User: The target is a PadR family transcriptional regulator from a Hydrogenedentes bacterium. Its site is mostly helical, with adjoining strand and loop residues, and is rich in tyrosines and basic side chains.

Target sequence: MNDPDTFNIDNWSTQLRKGLVEFCILNMLSQQELYGYDLVKRLTAQPGLAIADGSVYPLLSRMRKVGLVVTRLEESPNGPARKYYALTPEGRRCWAMMNAHWDELARGIESLRGNGTQPGAGP

Starting minibinder: SEKELYNLLLDDEILEILEERFSEEMKEFRAQMEERGVDLNNPEELEEAEEEMYDQFFDFFDEEYDRLEEALRRRQ

In silico complex, binder last:
């Protein structure tokens, strides 16, 4: 089915989601500090986003490395320490900038699609 | 800049490597749980095993990210 010389919708969708997963993580953490397990389970439970947990772990590591999140450990007597994630000040600035532009970005895209039943400005 | 573009491409390469690595770690996790007698068809036992795995994976992938970044910069 997938000819290597033709357009591959799975590749397009994968590239689109890479930026969206980070945006989703920032929005979840803007509301509260989260236990990492809960964060991954909630993200991957969103069927419309089709987020694989294999993409979330490395992304969280990058977000920590570049300073968007910090972690703290909570000791566990019966297993590995539990890691909690919170936004840094830089992470909160990124979150705010992304959200300030999100509605205009989505509206612009929907206006160019033209034939949809729900233009980007309306439900 | 050329340096900013290089860093972006390096980070993307690291993410791709680690995503593939996750698949191998999941195979090992399932094998280990079955050897311990965990019933992965029981939802409660599966959830407990997954939570343990996820907690171990956060530290593992943080360390692997740093290691790969160092190794790939040396390659260049």
């Amino acid at each position: 089915m997938n000819d290597p010389d033709t357009f591959n919708i799975d590749n397009w969708s994968t590239q689109l989601r890479k930026g969206l997963v980070e945006f989703c993580i920032l929005n979840m953490l803007s509301q509260q500090e989260l236990y990492g397990y809960d964060l991954v389970k909630r993200l991957t439970a969103q069927p419309g986003l089709a987020i694989a947990d294999g993409s979330v772990y490395p992304l969280l590591s990058r977000m920590r490395k570049v300073g968007l999140v910090v972690t703290r450990l909570e000791e566990s007597p019966n297993g590995p320490a539990r890691k909690y994630y919170a936004l840094t000040p830089e992470g909160r600035r990124c979150w705010a900038m992304m959200n300030a532009h999100w509605d205009e970005l989505a509206r612009g895209i929907e206006s160019l699609r033209g034939n949809g039943t729900q233009p980007g400005a309306g439900p | 800049s050329e340096k900013e573009l290089y860093n972006l491409l390096l980070d993307d390469e690291i993410l791709e490597i680690l995503e593939e690595r996750f698949s191998e770690e999941m195979k090992e996790f399932r094998a280990q749980m079955e050897e311990r007698g965990v019933d992965l068809n029981n939802p409660e036992e599966l959830e407990e095993a997954e939570e343990e795995m996820y907690d171990q994976f956060f530290d593992f992938f943080d360390e692997e990210y740093d290691r790969l970044e160092e190794a790939l910069r040396r390659r260049q």

How do they fit together?

Expert: All structures and outcomes here are computed, and none has been checked by experiment. The 76-residue binder uses two helices. The first lies along the target from Asp53 to Arg62, while the second stretches from target Tyr35 and Tyr37, past Tyr57 and Lys83, to Arg64 and Lys65. Each round mutates the binder and is compared with the running best, initially the starting design.

User: What does Leu15→Pro/Glu47→Ala do?

Expert: The pair is predicted to be neutral and is not kept. In the first helix, Pro15 retains leucine's packing against target Leu59 and Arg62 but loses Pro58. In the second, position 47 only grazes target Tyr37 with either side chain.

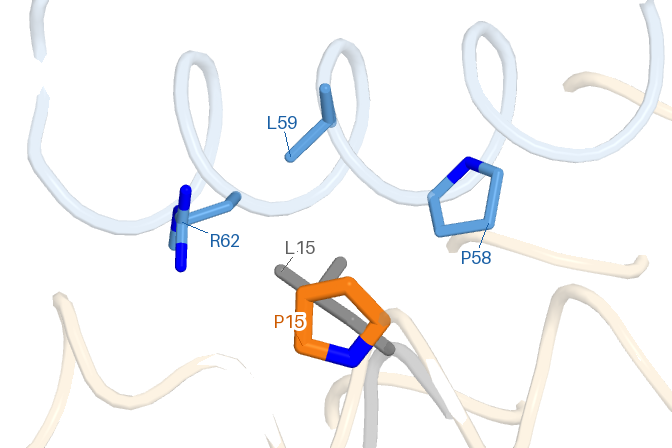
Leu15→Pro, with the old side chain gray, the new one orange, and target Pro58, Leu59 and Arg62 blue. Here and below, any dashes link polar atoms that lie close in one sampled model; the text counts only contacts that most of the models share.

User: And Glu19→Leu?

Expert: This is computed to be unfavorable. Either side chain rests against target Ser55, but binder Leu15 loses target Arg62 and binder Phe58 loses target Tyr37, so the cost may arise elsewhere in the interface.

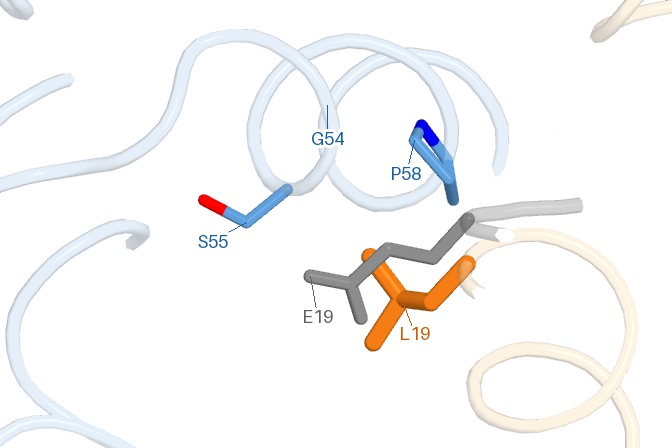
Glu19→Leu beside target Gly54, Ser55 and Pro58.

User: How about Phe22→Glu/Glu51→Phe?

Expert: Together they are predicted to be deleterious. Binder Phe22 covers target Asp53, Gly54 and Tyr57, whereas glutamate reaches only Gly54. In the second helix, Phe51 adds packing against target Pro80 but forfeits a hydrogen bond to Tyr35 and a salt bridge to Arg82. Either mutation could be responsible.

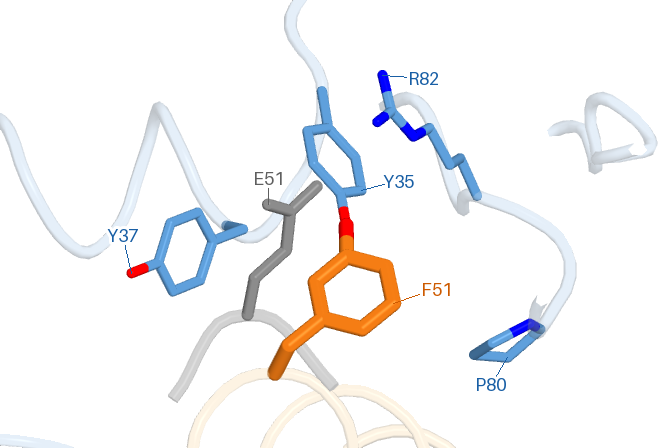
Glu51→Phe among target Tyr35, Tyr37, Pro80 and Arg82.

User: What happens with Glu51→Tyr/Phe61→Ser?

Expert: The result is computed to be strongly unfavorable, with no reliable placement of the binder. Removing Glu51's polar contacts or Phe61's packing against target Tyr57 might matter, but this round cannot separate them.

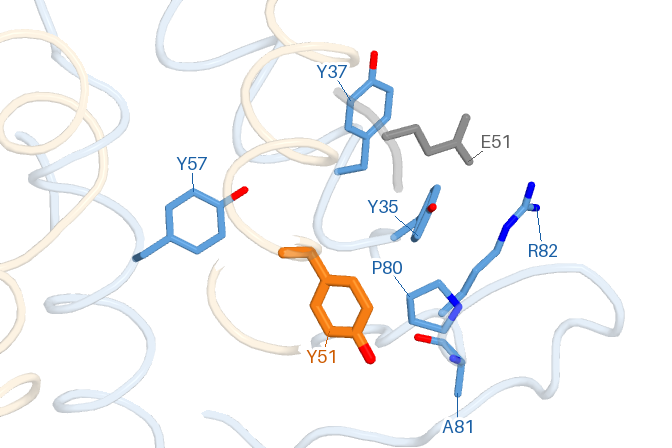
Glu51→Tyr laid onto the earlier pose, near target Tyr35, Tyr37 and Arg82.

User: And Phe22→His alone?

Expert: It is predicted to be strongly deleterious, leaving the binding arrangement uncertain. Histidine is smaller and more polar, which suggests that the patch around target Gly54 and Tyr57 prefers a hydrophobic ring.

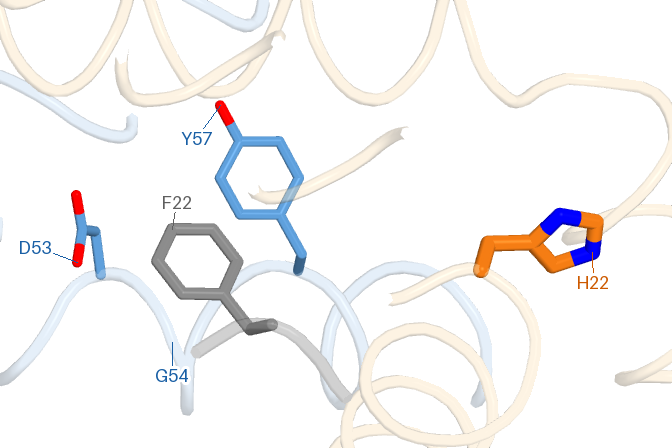
Phe22→His laid onto the earlier pose, with target Asp53, Gly54 and Tyr57.

User: What about Glu51→Arg?

Expert: The charge reversal is predicted to be neutral. Arginine still lies against target Tyr35 and Tyr37, but loses the hydrogen bond and puts positive charge near target Arg82. The original salt bridge therefore seems dispensable.

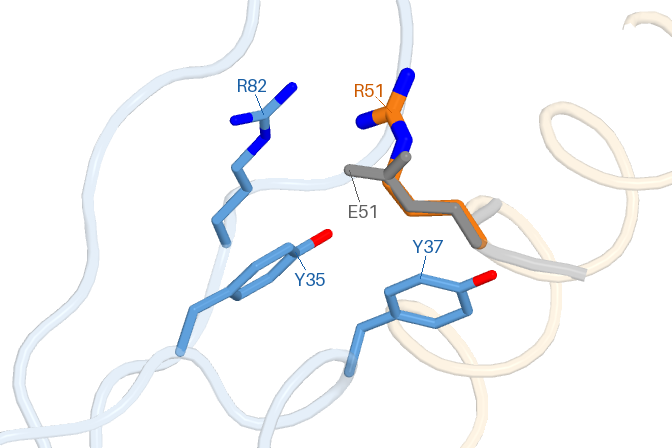
Glu51→Arg beside target Tyr35, Tyr37 and Arg82.

User: How does Glu47→Phe fare?

Expert: It is computed to be strongly unfavorable, and no trustworthy complex emerges. Binder Glu47 only brushes target Tyr37, so its contacts do not explain so large an effect.

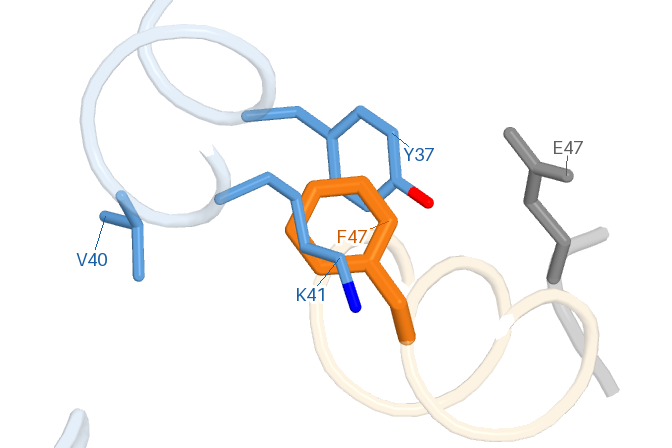
Glu47→Phe laid onto the earlier pose, near target Tyr37, Val40 and Lys41.

User: And Asp11→Gln/Met26→Lys?

Expert: This pair is predicted to be beneficial and becomes the running best. Position 11 leans on target Arg62 before and after. Binder Met26 has no stable partner, whereas Lys26 forms a salt bridge with target Asp53. That charge pairing is a plausible cause, though neither mutation is tested alone.

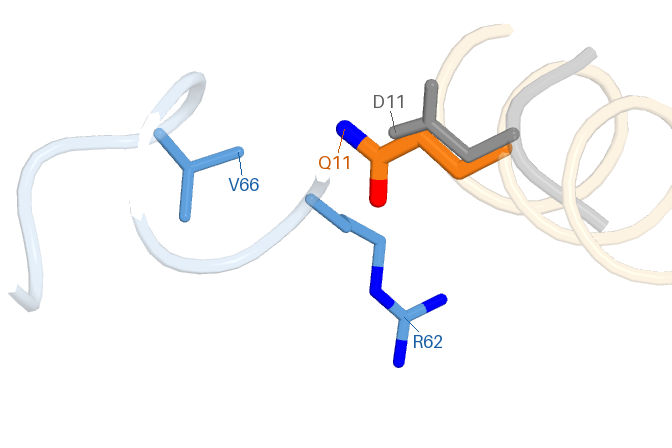
Asp11→Gln beside target Arg62 and Val66.

User: What does Glu47→Asp/Asp66→Lys do?

Expert: It is computed to be unfavorable. Asp47 gains a hydrogen bond to target Tyr37, but Lys66 gives up salt bridges to target Arg64 and Lys65, and binder Asp12 loses its bridge to target Arg62. Lysine probably suits this basic patch poorly.

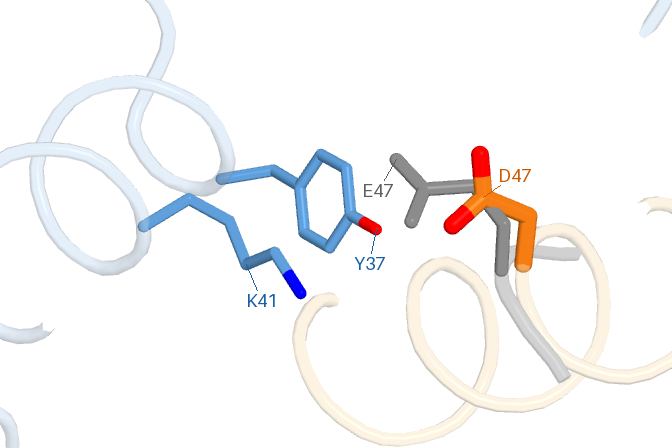
Glu47→Asp beside target Tyr37 and Lys41.

User: And Glu51→Tyr by itself?

Expert: Alone, it is predicted to be deleterious. The ring meets target Tyr35 and Tyr37 without glutamate's hydrogen bond or salt bridge. Arginine loses those too without penalty, so the rigid ring's fit may be the problem.

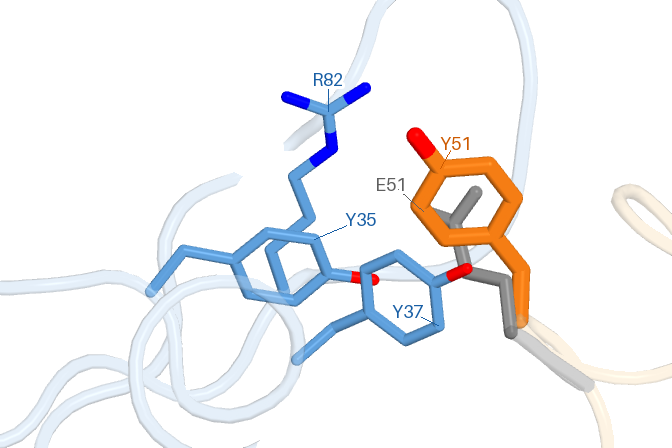
Glu51→Tyr with target Tyr35, Tyr37 and Arg82.

User: What about Glu51→Gln?

Expert: Glutamine is computed to be favorable and joins the running best. It loses the bridge to target Arg82 but preserves the tyrosine packing and the hydrogen bond to target Tyr35. Binder Tyr54 also gains a backbone hydrogen bond to target Tyr57. An uncharged amide may be easier to bury beside aromatic rings.

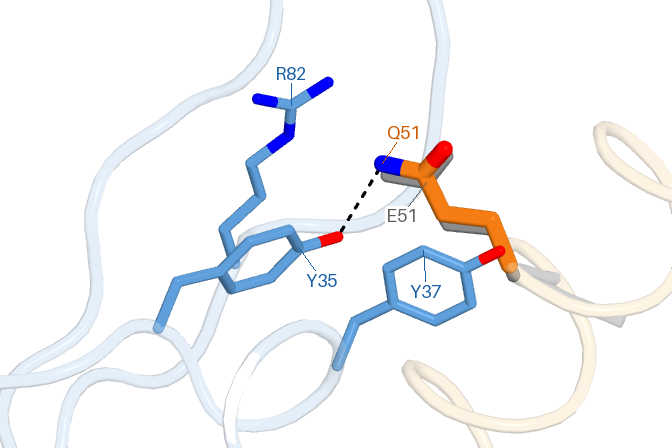
Glu51→Gln with target Tyr35, Tyr37 and Arg82.

User: How does Tyr54→Phe/Glu69→Asn fare?

Expert: The combination is predicted to be strongly deleterious. Phe54 stays against target Tyr37, Val40 and Tyr57, but loses contact with Lys41 and hydrogen bonds to Asp53 and Tyr57. Farther along the binder helix, Asn69 cannot maintain the salt bridge to target Lys65. Both changes may contribute.

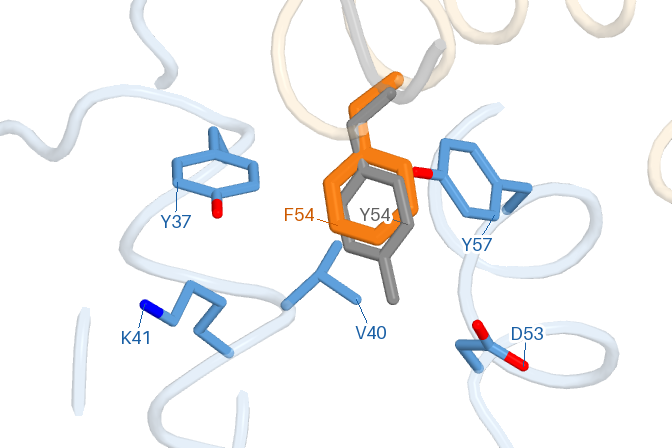
Tyr54→Phe among target Tyr37, Val40, Lys41, Asp53 and Tyr57.

User: And Glu50→Pro?

Expert: It is computed to be strongly unfavorable. In the running best, Glu50 only skims target Tyr37 and Lys41, so little direct contact is at stake. Proline lacks a backbone amide hydrogen and may distort the second helix.

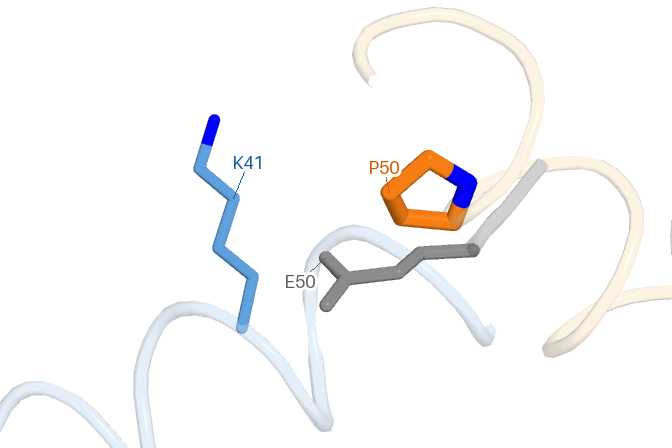
Glu50→Pro near target Lys41.

User: What happens with Phe57→Leu/Phe61→Leu?

Expert: These mutations are predicted to be deleterious. Binder Leu57 no longer reaches target Tyr57, while Leu61 still does but loses a backbone hydrogen bond to target Ser61. The smaller side chains may cover this surface less well.

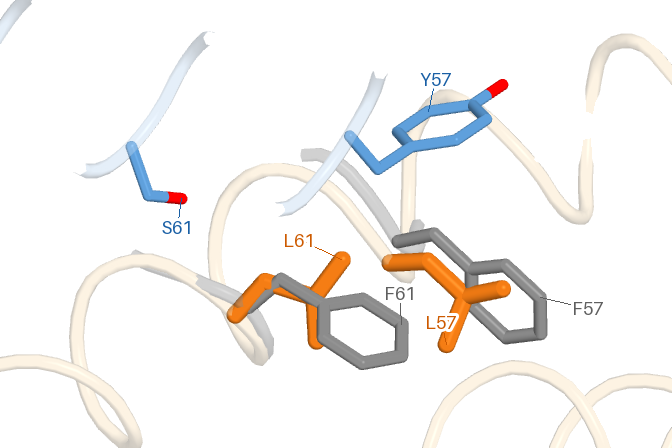
Phe57→Leu/Phe61→Leu beside target Tyr57 and Ser61.

User: And Glu48→Leu/Phe58→Thr?

Expert: This round is predicted to be neutral, so the running best stands. Position 48 has no lasting target contact either way. Thr58 retains target Tyr57, Lys83 and Tyr85 but withdraws from Gly36, Tyr37, Val40 and Leu60. The contacts do not explain why that loss is tolerated.

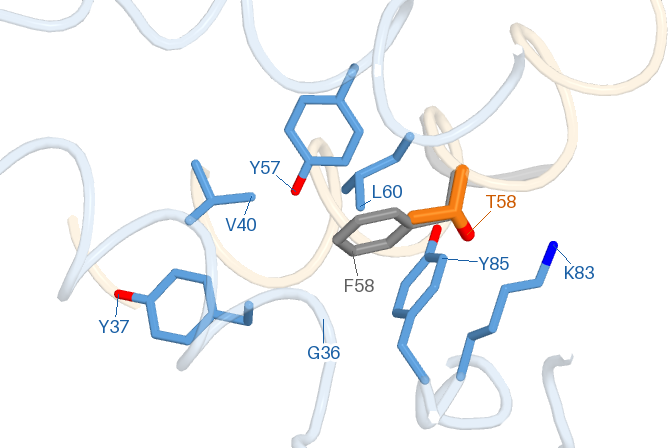
Phe58→Thr among target Gly36, Tyr37, Val40, Tyr57, Leu60, Lys83 and Tyr85.

User: What about Tyr54→Phe/Phe58→Thr?

Expert: The pairing is computed to be favorable, and both mutations carry forward. Phe54 sheds tyrosine's hydrogen bonds and its contact with target Lys41, but adds target Tyr35 and Gly36, while Thr58 touches only target Lys83. Binder Glu47 now lies against target Tyr37 and forms a salt bridge with Lys41. Neither mutation helps in its earlier pairing, so the smaller residue at 58 may let the ring at 54 settle differently, one helical turn away.

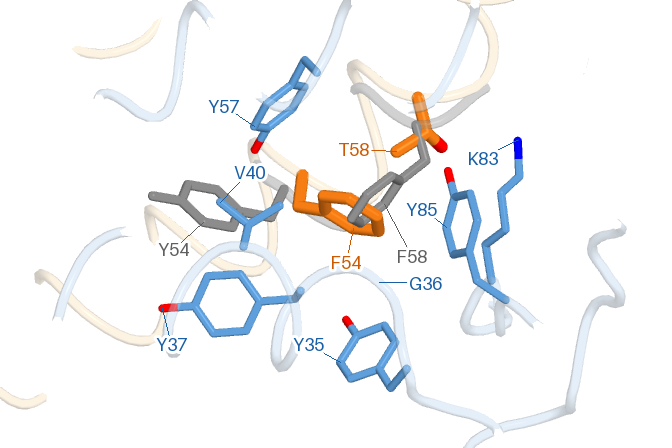
Tyr54→Phe/Phe58→Thr among target Tyr35, Gly36, Tyr37, Val40, Tyr57 and Lys83.

User: How does Glu47→Arg/Asp59→Glu fare?

Expert: It is predicted to be deleterious. Arg47 loses the hydrogen bond to target Tyr37 and the bridge to Lys41, which pairs with binder Glu50 instead. Glu59 keeps aspartate's charge but loses its bridge to target Lys83, suggesting that length matters too. The two effects cannot be separated here.

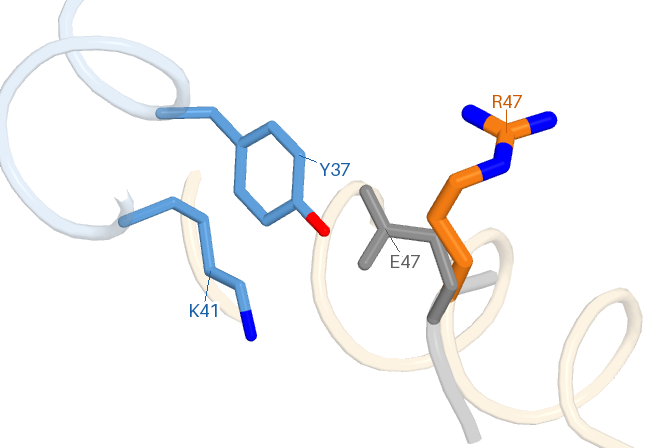
Glu47→Arg beside target Tyr37 and Lys41.

User: And Asp12→Asn/Glu69→Ile?

Expert: Removing both acids is computed to be unfavorable. Asn12 trades a salt bridge with target Arg62 for a hydrogen bond, and Ile69 scarcely reaches target Lys65, glutamate's former partner. Poorer charge complementarity is the likely reason.

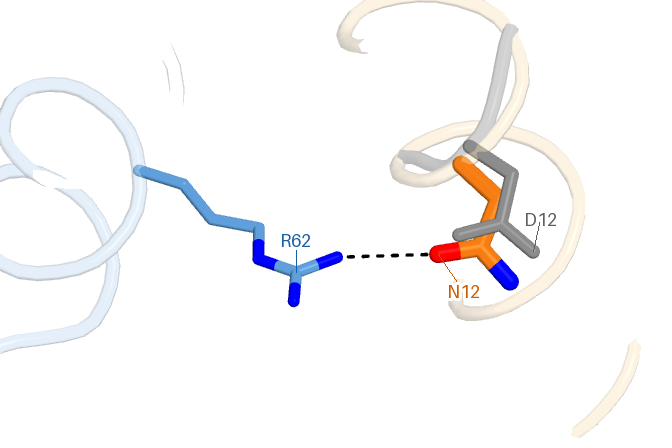
Asp12→Asn beside target Arg62.

User: What does Asp55→Leu/Phe61→Leu do?

Expert: The change is predicted to be neutral and is not kept. Leu55 loses a hydrogen bond to target Tyr35 but adds packing against Ala81 and Lys83. Leu61 exchanges a backbone hydrogen bond to target Ser61 for contact with Tyr57 and Pro58. New packing may offset the polar losses, which include binder Asp62's bridge to target Lys83.

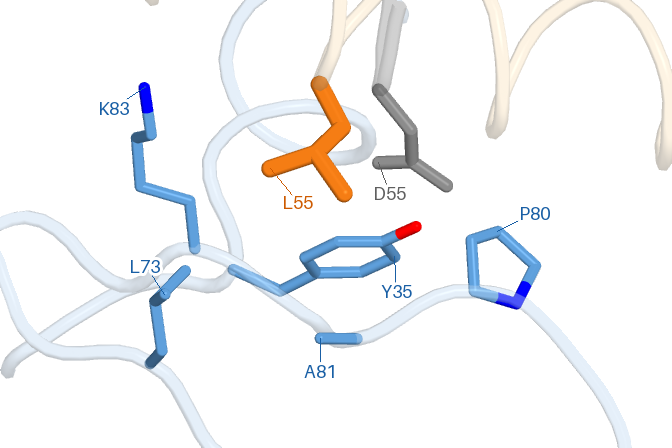
Asp55→Leu among target Tyr35, Leu73, Pro80, Ala81 and Lys83.

User: Which design is best overall?

Expert: It carries Asp11→Gln/Met26→Lys/Glu51→Gln/Tyr54→Phe/Phe58→Thr. Together these are predicted to be strongly beneficial relative to the start, and the interface is modelled with confidence.

Final sequence: SEKELYNLLLQDEILEILEERFSEEKKEFRAQMEERGVDLNNPEELEEAEQEMFDQFTDFFDEEYDRLEEALRRRQ

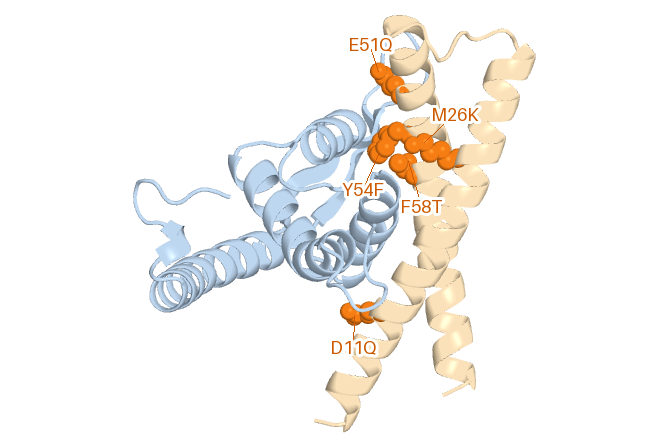
The final complex, with the target pale blue, the binder pale orange and side chains that differ from the start as orange spheres.

User: What does this target want from a binder?

Expert: The predictions favor a hydrophobic center bordered by matching charges. Binder Phe22, Phe54 and Phe57 gather around target Tyr57, while binder Leu15 and Leu18 cover target Pro58. Phenylalanine at 54 is favored together with a small threonine at 58, so these neighbors are best chosen as a pair. At binder position 51, glutamine fares best among the residues tried, offering target Tyr35 a hydrogen bond without a charge.

Around that center, the favored design places acids at binder positions 12, 47, 59, 62, 66 and 69, facing the target's Lys41, Arg62, Arg64, Lys65 and Lys83, and a lysine at 26 facing target Asp53. Most of this support comes from contacts and paired mutations, so the worth of each bridge is uncertain.

The predictions argue against histidine at binder position 22, leucine at 19, phenylalanine at 47, proline at 50 and tyrosine at 51. They also caution against judging a position by its contacts alone, since a lightly touching residue can be sensitive to mutation while a well-packed one can be replaced.